Shaping a Helical Minibinder Against a Metal-Binding Protein

The target is a metal-binding protein from Acidobacteriaceae, or possibly one domain of it: MKNPLKTYTSPWEGRLILACQKCQKKLKGNDDLHALAKLAKTVKRYNKLHPTKTLEIVNVPCMDLCPKNGVAVCDPCNPLRLSILRSAEDIERLER

The starting design is a 93-residue minibinder: GKEEEKELIKDLIESYKEMLKELEELLKKYEKKAKSKNPKDRRIYSMAKRLISILKKFIKEAENFKSKGKSIKEDVAQYYYMHIELLRIKALQ

Co-folded model of the target and the binder:
């Protein structure tokens, strides 16, 4: 009989989204894209609108996709897909 | 609780050390291809070099689990990040 799988409790609730820290820093000071420069704060507003389908934003290093006016994100449930958020509206379009 | 978190951190560090060995071997294999005319080879080299630097930082941070401003969520997300980036490198090879 093989050893049982090592199992750990997930430390977040809802869906994990990896967000490029560098993309966000490049948008610092851009009034039009302020919502994207502070993505975790913006998503807290999103989570209030969808309290049963929350997103957990964690900032990570560059994922080798460097949009000029956007933030690269990855949903680990679809690890081969990178998405570019270009507005606060795009945050609401993230799959739940 | 705390005992589960300590075991998880230990497992993350062990896995990181295995990834580091893999990345260092890859970097050595591609060392003379840093300025190759083949863009795939250049990208593999640059990704490996960048990931080694990032991974060494993650190992140090994981060993200092009580570091100010870092949560277990960050440790687990960084672990996912490393595996996803390794997958991307393997897909390029």
């Amino acid at each position: 009989m093989k050893n049982p799988l090592k199992t750990y409790t997930s430390p977040w609730e809802g869906r994990l989204i990896l967000a490029c820290q560098k993309c966000q820093k490049k948008l610092k000071g851009n009034d039009d894209l302020h919502a994207l420069a502070k993505l975790a704060k913006t998503v807290k507003r999103y989570n209030k609108l969808h309290p049963t389908k929350t997103l957990e934003i964690v900032n990570v290093p560059c994922m080798d996709l460097c949009p000029k006016n956007g933030v690269a994100v990855c949903d680990p449930c679809n690890p081969l897909r990178l998405s570019i958020l270009r507005s606060a509206e795009d945050i609401e379009r993230l799959e739940r | 609780g705390k005992e589960e978190e300590k075991e998880l951190i230990k497992d993350l560090i062990e896995s990181y050390k295995e990834m580091l060995k893999e990345l260092e071997e890859l970097l050595k294999k591609y060392e003379k291809k840093a300025k190759s005319k083949n863009p795939k080879d250049r990208r593999i080299y640059s990704m490996a070099k960048r990931l080694i630097s990032i991974l060494k930082k993650f190992i140090k941070e994981a060993e200092n689990f009580k570091s100010k401003g870092k949560s277990i969520k960050e440790d687990v997300a960084q672990y996912y990040y490393m595996h996803i980036e390794l997958l991307r490198i393997k897909a390029l090879q």

The site on the target combines strand residues, including Leu16, Glu56, Val58 and Val60, with three loop regions: Lys6 to Trp12, Pro61 to Asp64, and Pro76 to Leu82. Binder helix 1 meets the first region, helix 2 meets the second, and helix 3 runs across the site. All structures and outcomes here are computed, and none has been confirmed by experiment. Each step mutates the current lead, initially the starting design, and is judged against it.

Step 1. Val76Tyr, in helix 3, brings a large predicted loss. The valine rests against target Pro11 and Trp12, whereas the tyrosine variant cannot be placed reliably on the target. A compact side chain suits a close fit against these rings, and the much larger tyrosine probably has too little room. Val76 stays.

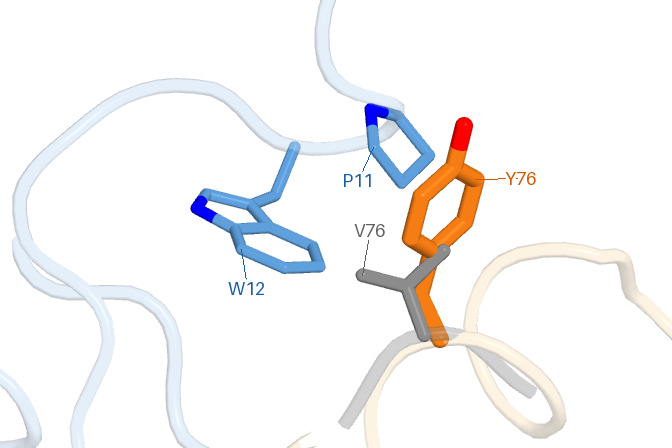
Val76Tyr beside target Pro11 and Trp12, with the old side chain in gray, the new one in orange and the target's residues in blue. Each close-up shows one of several predicted models, with close polar atoms joined by dashes; only those that persist from model to model count as bonds in the text.

Step 2. Leu8Val in helix 1 and Ala77Met in helix 3 together produce a large predicted loss. Leu8 originally touches target Tyr8, and Ala77 lies against target Leu16 and Val58; afterward, no dependable binding arrangement emerges. Valine may fall short of its partner, or methionine may crowd a space that suits alanine. The causes cannot be separated, and both mutations are dropped.

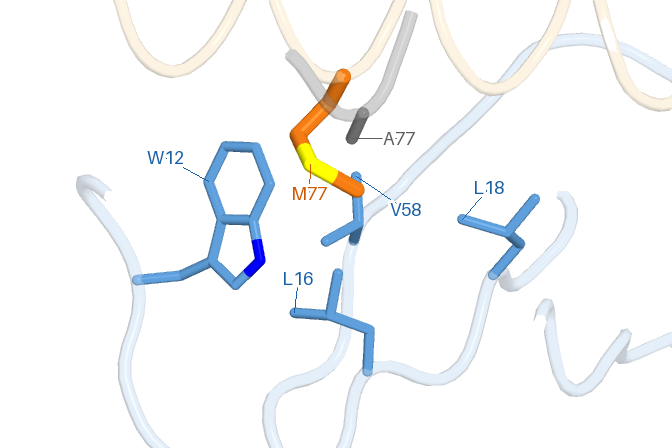
Ala77Met with target Trp12, Leu16, Leu18 and Val58.

Step 3. With Ile84Val, in helix 3, the design makes a predicted gain. Valine keeps isoleucine's contacts with target Pro76 and Pro79 and adds target Cys74. Elsewhere, binder Glu85 meets target Met63, while binder Lys73 and Ala77 ease away from target Glu56 and Leu16, respectively. Removing a methyl group may let the helix settle better into this nonpolar patch. This variant becomes the current lead.

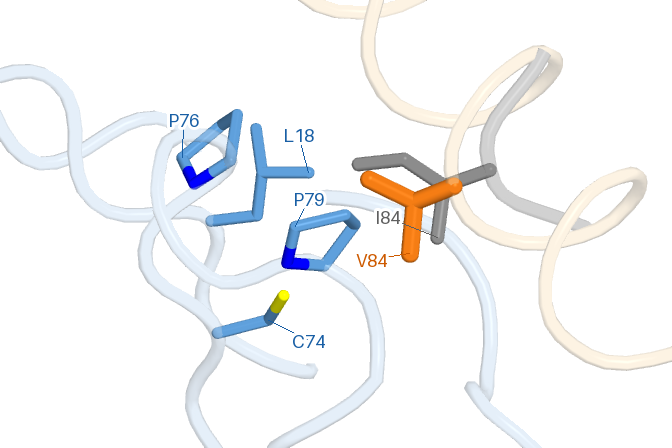
Ile84Val with target Leu18, Cys74, Pro76 and Pro79.

Step 4. Arg50Asn, in helix 2, results in a predicted loss. In the current lead, the arginine hydrogen-bonds to the backbone of target Cys62; asparagine makes no lasting contact, presumably because it is too short. Binder Arg88 gains a salt bridge to target Asp64, but this evidently does not compensate. Arg50 is retained.

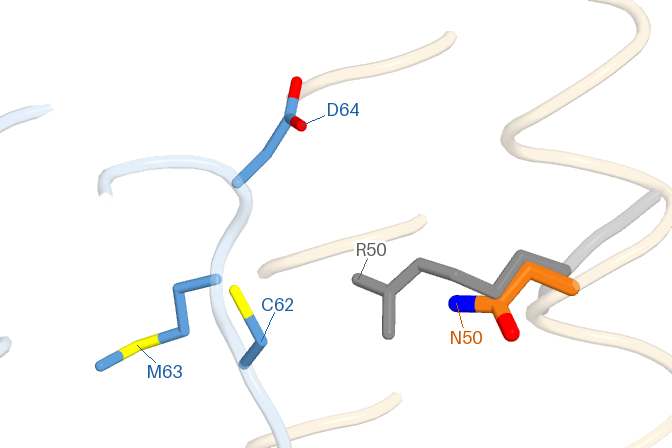
Arg50Asn with target Cys62, Met63 and Asp64.

Step 5. A large predicted loss follows Leu8Lys in helix 1 combined with Glu74Asn in helix 3. Leu8 leans on target Tyr8, while Glu74 has no regular partner on the target, and the variant's placement is too uncertain to assign new contacts. Putting a charge against the aromatic ring may be costly, but asparagine is also a poor helix former and could contribute. Neither mutation is kept.

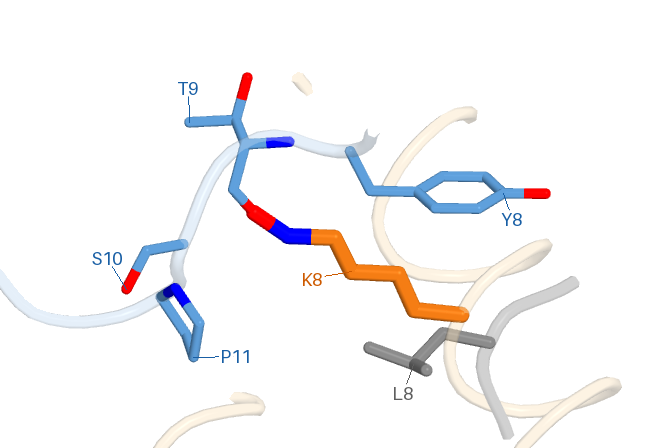
Leu8Lys with target Tyr8, Thr9, Ser10 and Pro11.

Step 6. Ile72Pro, in helix 3, gives a predicted loss. Isoleucine sits against target Pro11, which the new proline only grazes. Proline also restricts the backbone and lacks an amide hydrogen, so it may disturb this part of the helix as well as offering less nonpolar reach. The current lead stands.

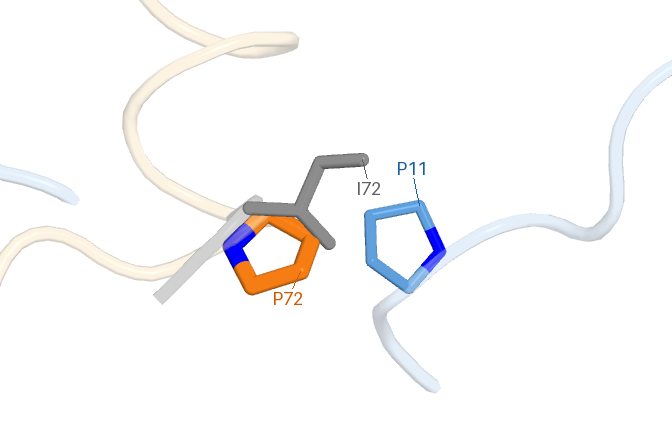
Ile72Pro beside target Pro11.

Step 7. Glu7Asp, in helix 1, leaves the prediction essentially unchanged. Glutamate lies against target Lys6 and Tyr8 and forms a salt bridge with the lysine; the shorter aspartate merely brushes Tyr8. Binder Ile72 also loses touch with target Pro11. The salt bridge appears dispensable, perhaps because binder Asp11 also pairs with that lysine in the current lead. With no advantage to the change, Glu7 stays.

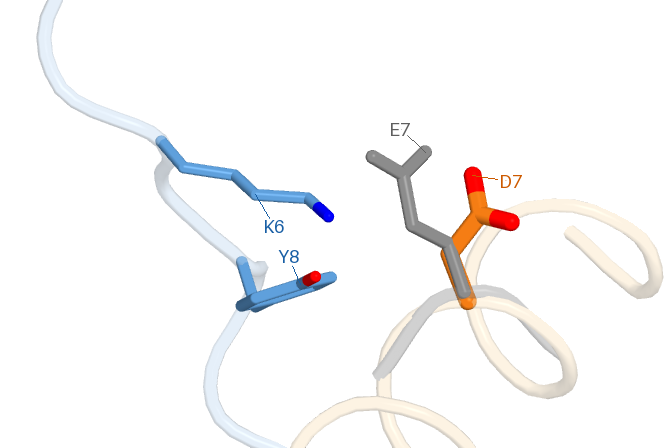
Glu7Asp with target Lys6 and Tyr8.

Step 8. The outcome of Tyr81Trp, in helix 3, is a predicted loss. Both rings contact target Val60, Pro61 and Met63, but the backbone hydrogen bond moves from target Cys62 to Pro61, and binder Glu85 loses its contact with Met63. Tyrosine's shape and hydroxyl position seem to match this loop better than the broader indole does, and tyrosine is kept.

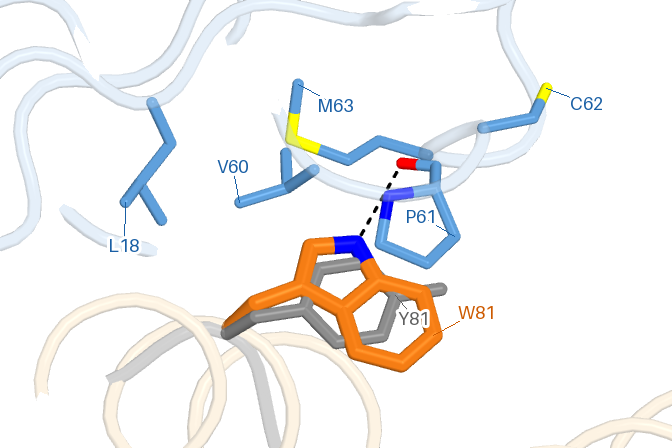
Tyr81Trp with target Leu18, Val60, Pro61, Cys62 and Met63.

Step 9. Leu8Arg, in helix 1, leads to a predicted loss. Arginine still touches target Tyr8 and adds a hydrogen bond to the backbone of target Thr9. However, binder Glu4 loses its own bond to that backbone, binder Glu7 leaves Tyr8, and binder Ile72 leaves target Pro11. The long, charged side chain apparently makes its bond at its neighbors' expense. Leu8 remains.

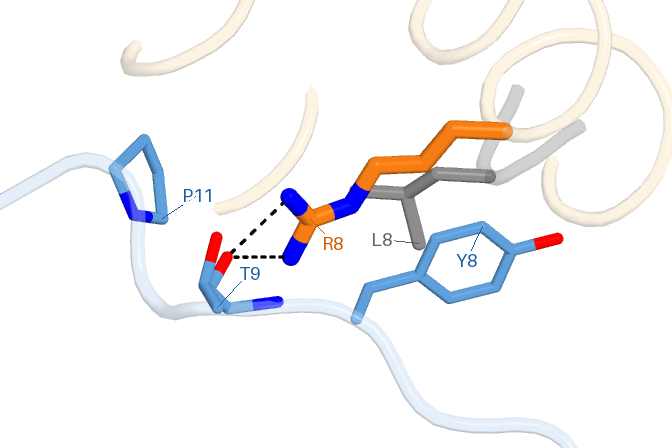
Leu8Arg with target Tyr8, Thr9 and Pro11.

Step 10. Arg43Tyr, in helix 2, also yields a predicted loss. The salt bridge to target Asp64 gives way to a hydrogen bond and ring contact with the same residue, and binder Glu85 now lies close to that like-charged aspartate. A neutral hydroxyl cannot balance negative charge as arginine does, which probably explains the result. The mutation is discarded.

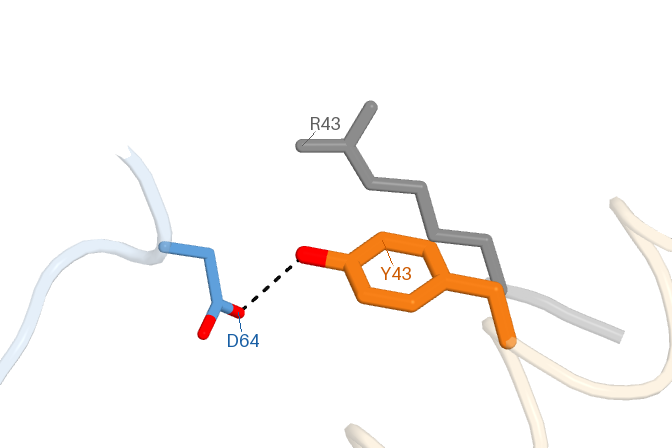
Arg43Tyr beside target Asp64.

Step 11. Pairing Asp11Phe in helix 1 with Tyr81Asp in helix 3 causes a large predicted loss. Phenylalanine cannot reproduce Asp11's salt bridge to target Lys6 or its hydrogen bond to target Tyr8. Aspartate puts a small, charged group where Tyr81 covers target Val60, Pro61 and Met63. No trustworthy complex is obtained, and either mismatch could be responsible. Both original residues stay.

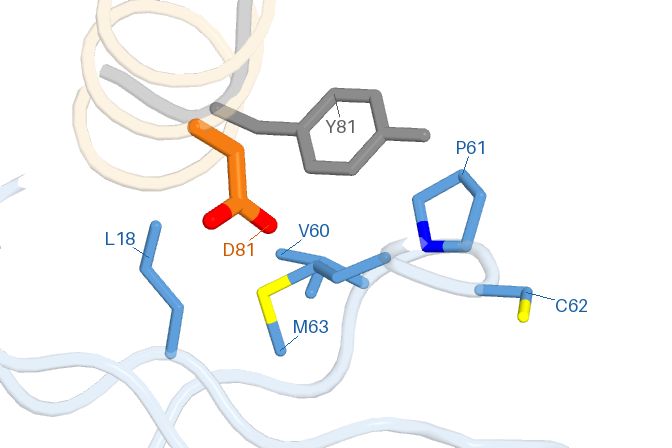
Tyr81Asp, with the variant laid onto the earlier design's pose, beside target Leu18, Val60, Pro61, Cys62 and Met63.

Step 12. Glu4Leu in helix 1 and Lys73Arg in helix 3 add up to a predicted loss. Leucine gives up Glu4's contact with target Tyr8 and its bond to the backbone of target Thr9. Arginine preserves Lys73's contacts with target Pro11 and Trp12 and its salt bridge to target Glu56, adding a bond to the Pro11 backbone. Binder Glu7 and Ile72 lose nonpolar contacts, suggesting a looser edge, though neither mutation can be singled out. The pair is set aside.

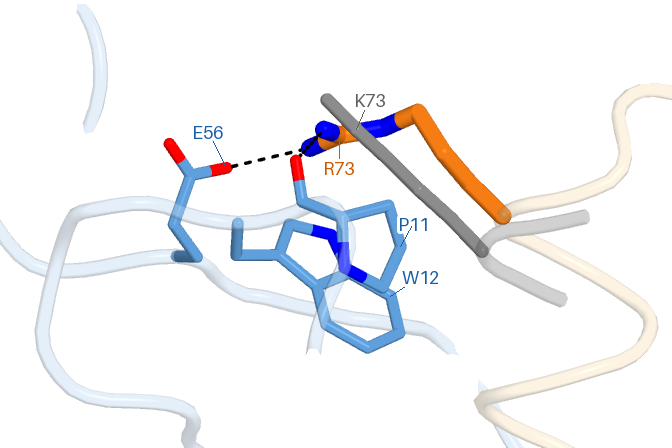
Lys73Arg with target Pro11, Trp12 and Glu56.

Step 13. Glu4Ser, in helix 1, makes no appreciable predicted difference. Serine scarcely reaches target Tyr8 and lacks glutamate's bond to the backbone of target Thr9. Those contacts therefore seem to contribute little, and their removal alone is unlikely to explain step 12. The current lead keeps Glu4.

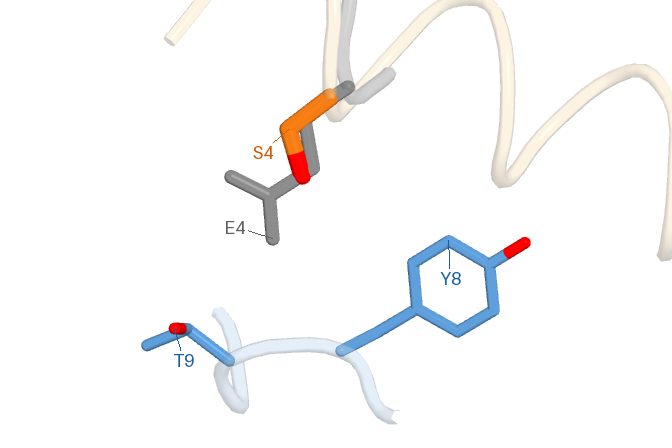
Glu4Ser with target Tyr8 and Thr9.

Step 14. Glu4Lys in helix 1 together with Val84Leu in helix 3 incurs a large predicted loss. Glu4 originally meets target Tyr8 and Thr9, and Val84 nestles among target Cys74, Pro76 and Pro79; the variant finds no convincing position. Leucine is longer than valine and branches differently from both valine and isoleucine, so a poor fit is plausible. The charge reversal at position 4 may also matter. Neither is carried forward.

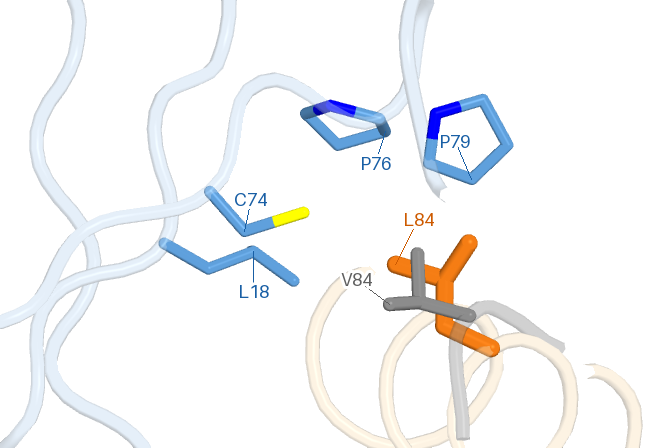
Val84Leu with target Leu18, Cys74, Pro76 and Pro79.

Step 15. Arg88Lys, in helix 3, comes out as a predicted loss. Lysine keeps arginine's contact with target Leu82 and adds a hydrogen bond to the backbone of target Met63, while binder Glu85 loses its contact with Met63. These small shifts do not clearly explain the result, but they show that an extra hydrogen bond need not improve a design. Arg88 stays.

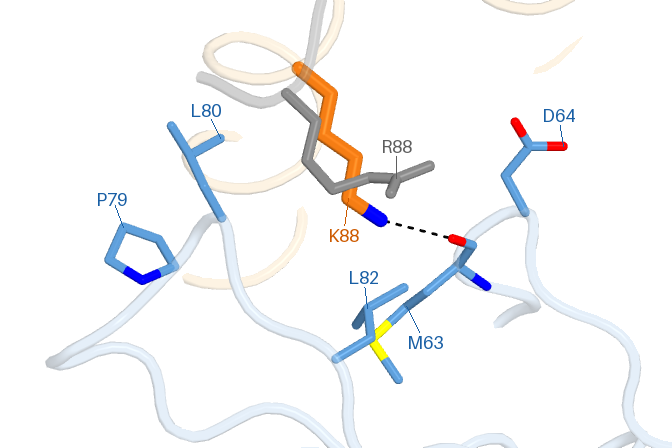
Arg88Lys with target Met63, Asp64, Pro79, Leu80 and Leu82.

Step 16. Ile72Leu and Glu85Met, both in helix 3, deliver a predicted gain. The new residues keep their predecessors' partners, target Pro11 and Met63, respectively. Binder Met47, Lys73 and Ala77 gain contacts with target Asp64, Glu56 and Leu16, in that order, although binder Arg50 loses its bond to target Cys62. Methionine offers Met63 a nonpolar partner and removes a negative charge near Asp64. That is a plausible benefit, but leucine's share is unknown. Both mutations enter the current lead.

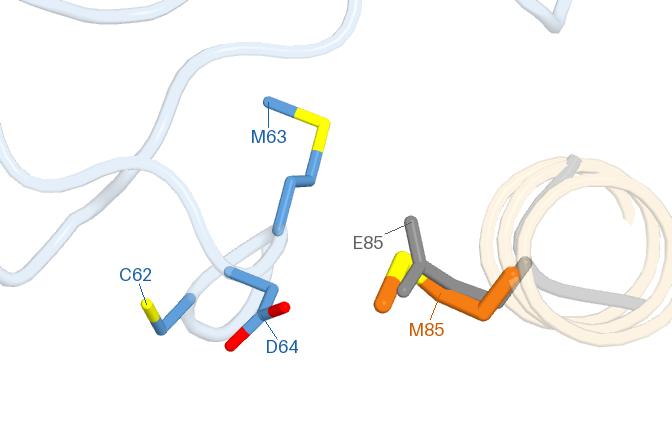
Glu85Met with target Cys62, Met63 and Asp64.

Step 17. Combining Glu4Arg in helix 1 with Tyr80Arg in helix 3 gives a predicted loss. Arg4 lacks glutamate's bonds to target Thr9 and only skims target Tyr8. Arg80 retains tyrosine's contacts with target Leu16 and Pro76 but loses target Trp12, and binder Leu72 and Ala77 lose contacts too. An aromatic ring probably suits this nonpolar surface better than a charged chain, although the mutations are not tested apart. Both are dropped.

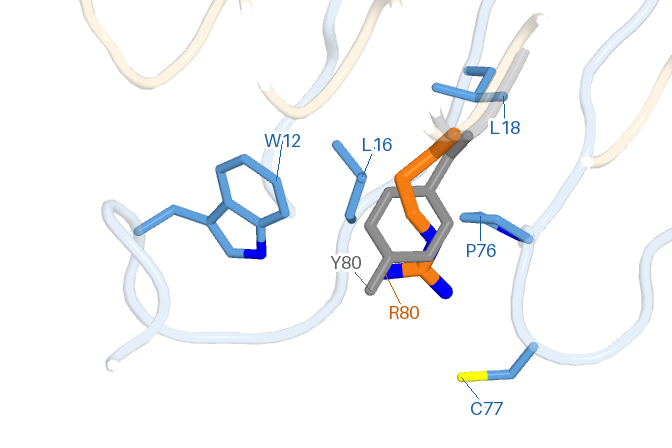
Tyr80Arg with target Trp12, Leu16, Leu18, Pro76 and Cys77.

Step 18. Asp75Gln, in helix 3, produces a predicted gain. Neither side chain has a persistent contact with the target, so the contacts offer no explanation. Glutamine generally favors helices more than aspartate does and might steady the segment carrying binder Lys73, Val76 and Ala77. The variant becomes the current lead.

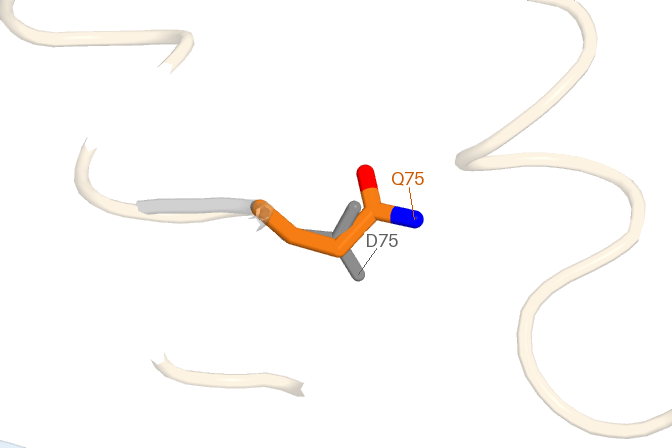
Asp75Gln, with no target residue close enough to be drawn.

Step 19. Glu5Gln in helix 1 with Lys57Met in helix 2 is neutral in the prediction. Neither position engages the target consistently, before or after. Removing these opposite charges preserves the net charge and appears to matter little, although offsetting effects cannot be excluded. The current lead is unchanged.

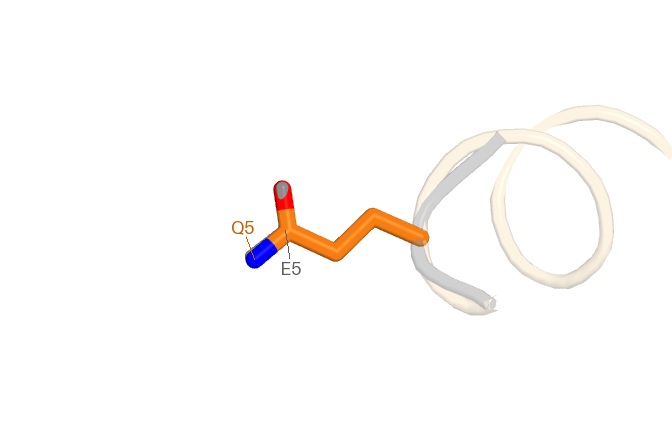
Glu5Gln, with no target residue near enough to be shown.

The best design overall is that of step 18, which carries Ile72Leu, Asp75Gln, Ile84Val and Glu85Met. It shows a large predicted gain over the starting design, and its interface is modeled with confidence. Its sequence is: GKEEEKELIKDLIESYKEMLKELEELLKKYEKKAKSKNPKDRRIYSMAKRLISILKKFIKEAENFKSKGKSLKEQVAQYYYMHVMLLRIKALQ

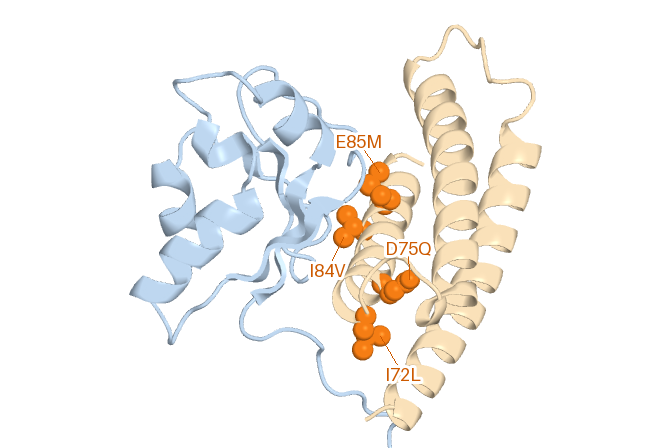
The whole final complex, with the target in pale blue, the binder in pale orange and the side chains that differ from the start as orange spheres.

Against this target, the predictions favor a closely fitted, mostly nonpolar face on binder helix 3. Compact residues suit the apparently tight positions: Val76 against target Pro11 and Trp12, Ala77 against target Leu16 and Val58, and Val84 among target Cys74, Pro76 and Pro79. Binder Tyr80 and Tyr81 cover the broader surfaces, with Tyr81 also bonding to the backbone of target Cys62. Binder Leu72 and Met85, favored as a pair, extend this face, and glutamine is preferred to aspartate at the noncontacting position 75.

Around that face, the predictions favor complementary charges: binder Arg43 and Arg50, both paired with target Asp64 in the final model, Lys73 at target Glu56, and Asp11 at target Lys6. Leucine at binder position 8 and arginine at 88 fare better than the replacements tried, while positions 4 and 7 tolerate shorter polar residues. The predictions disfavor bulk at 76, proline at 72, tryptophan at 81 and the neutral replacements tried at 43 and 50. Larger side chains at 77 and 84 and charges at 80 and 81 also look unfavorable, though much of that evidence comes from paired mutations.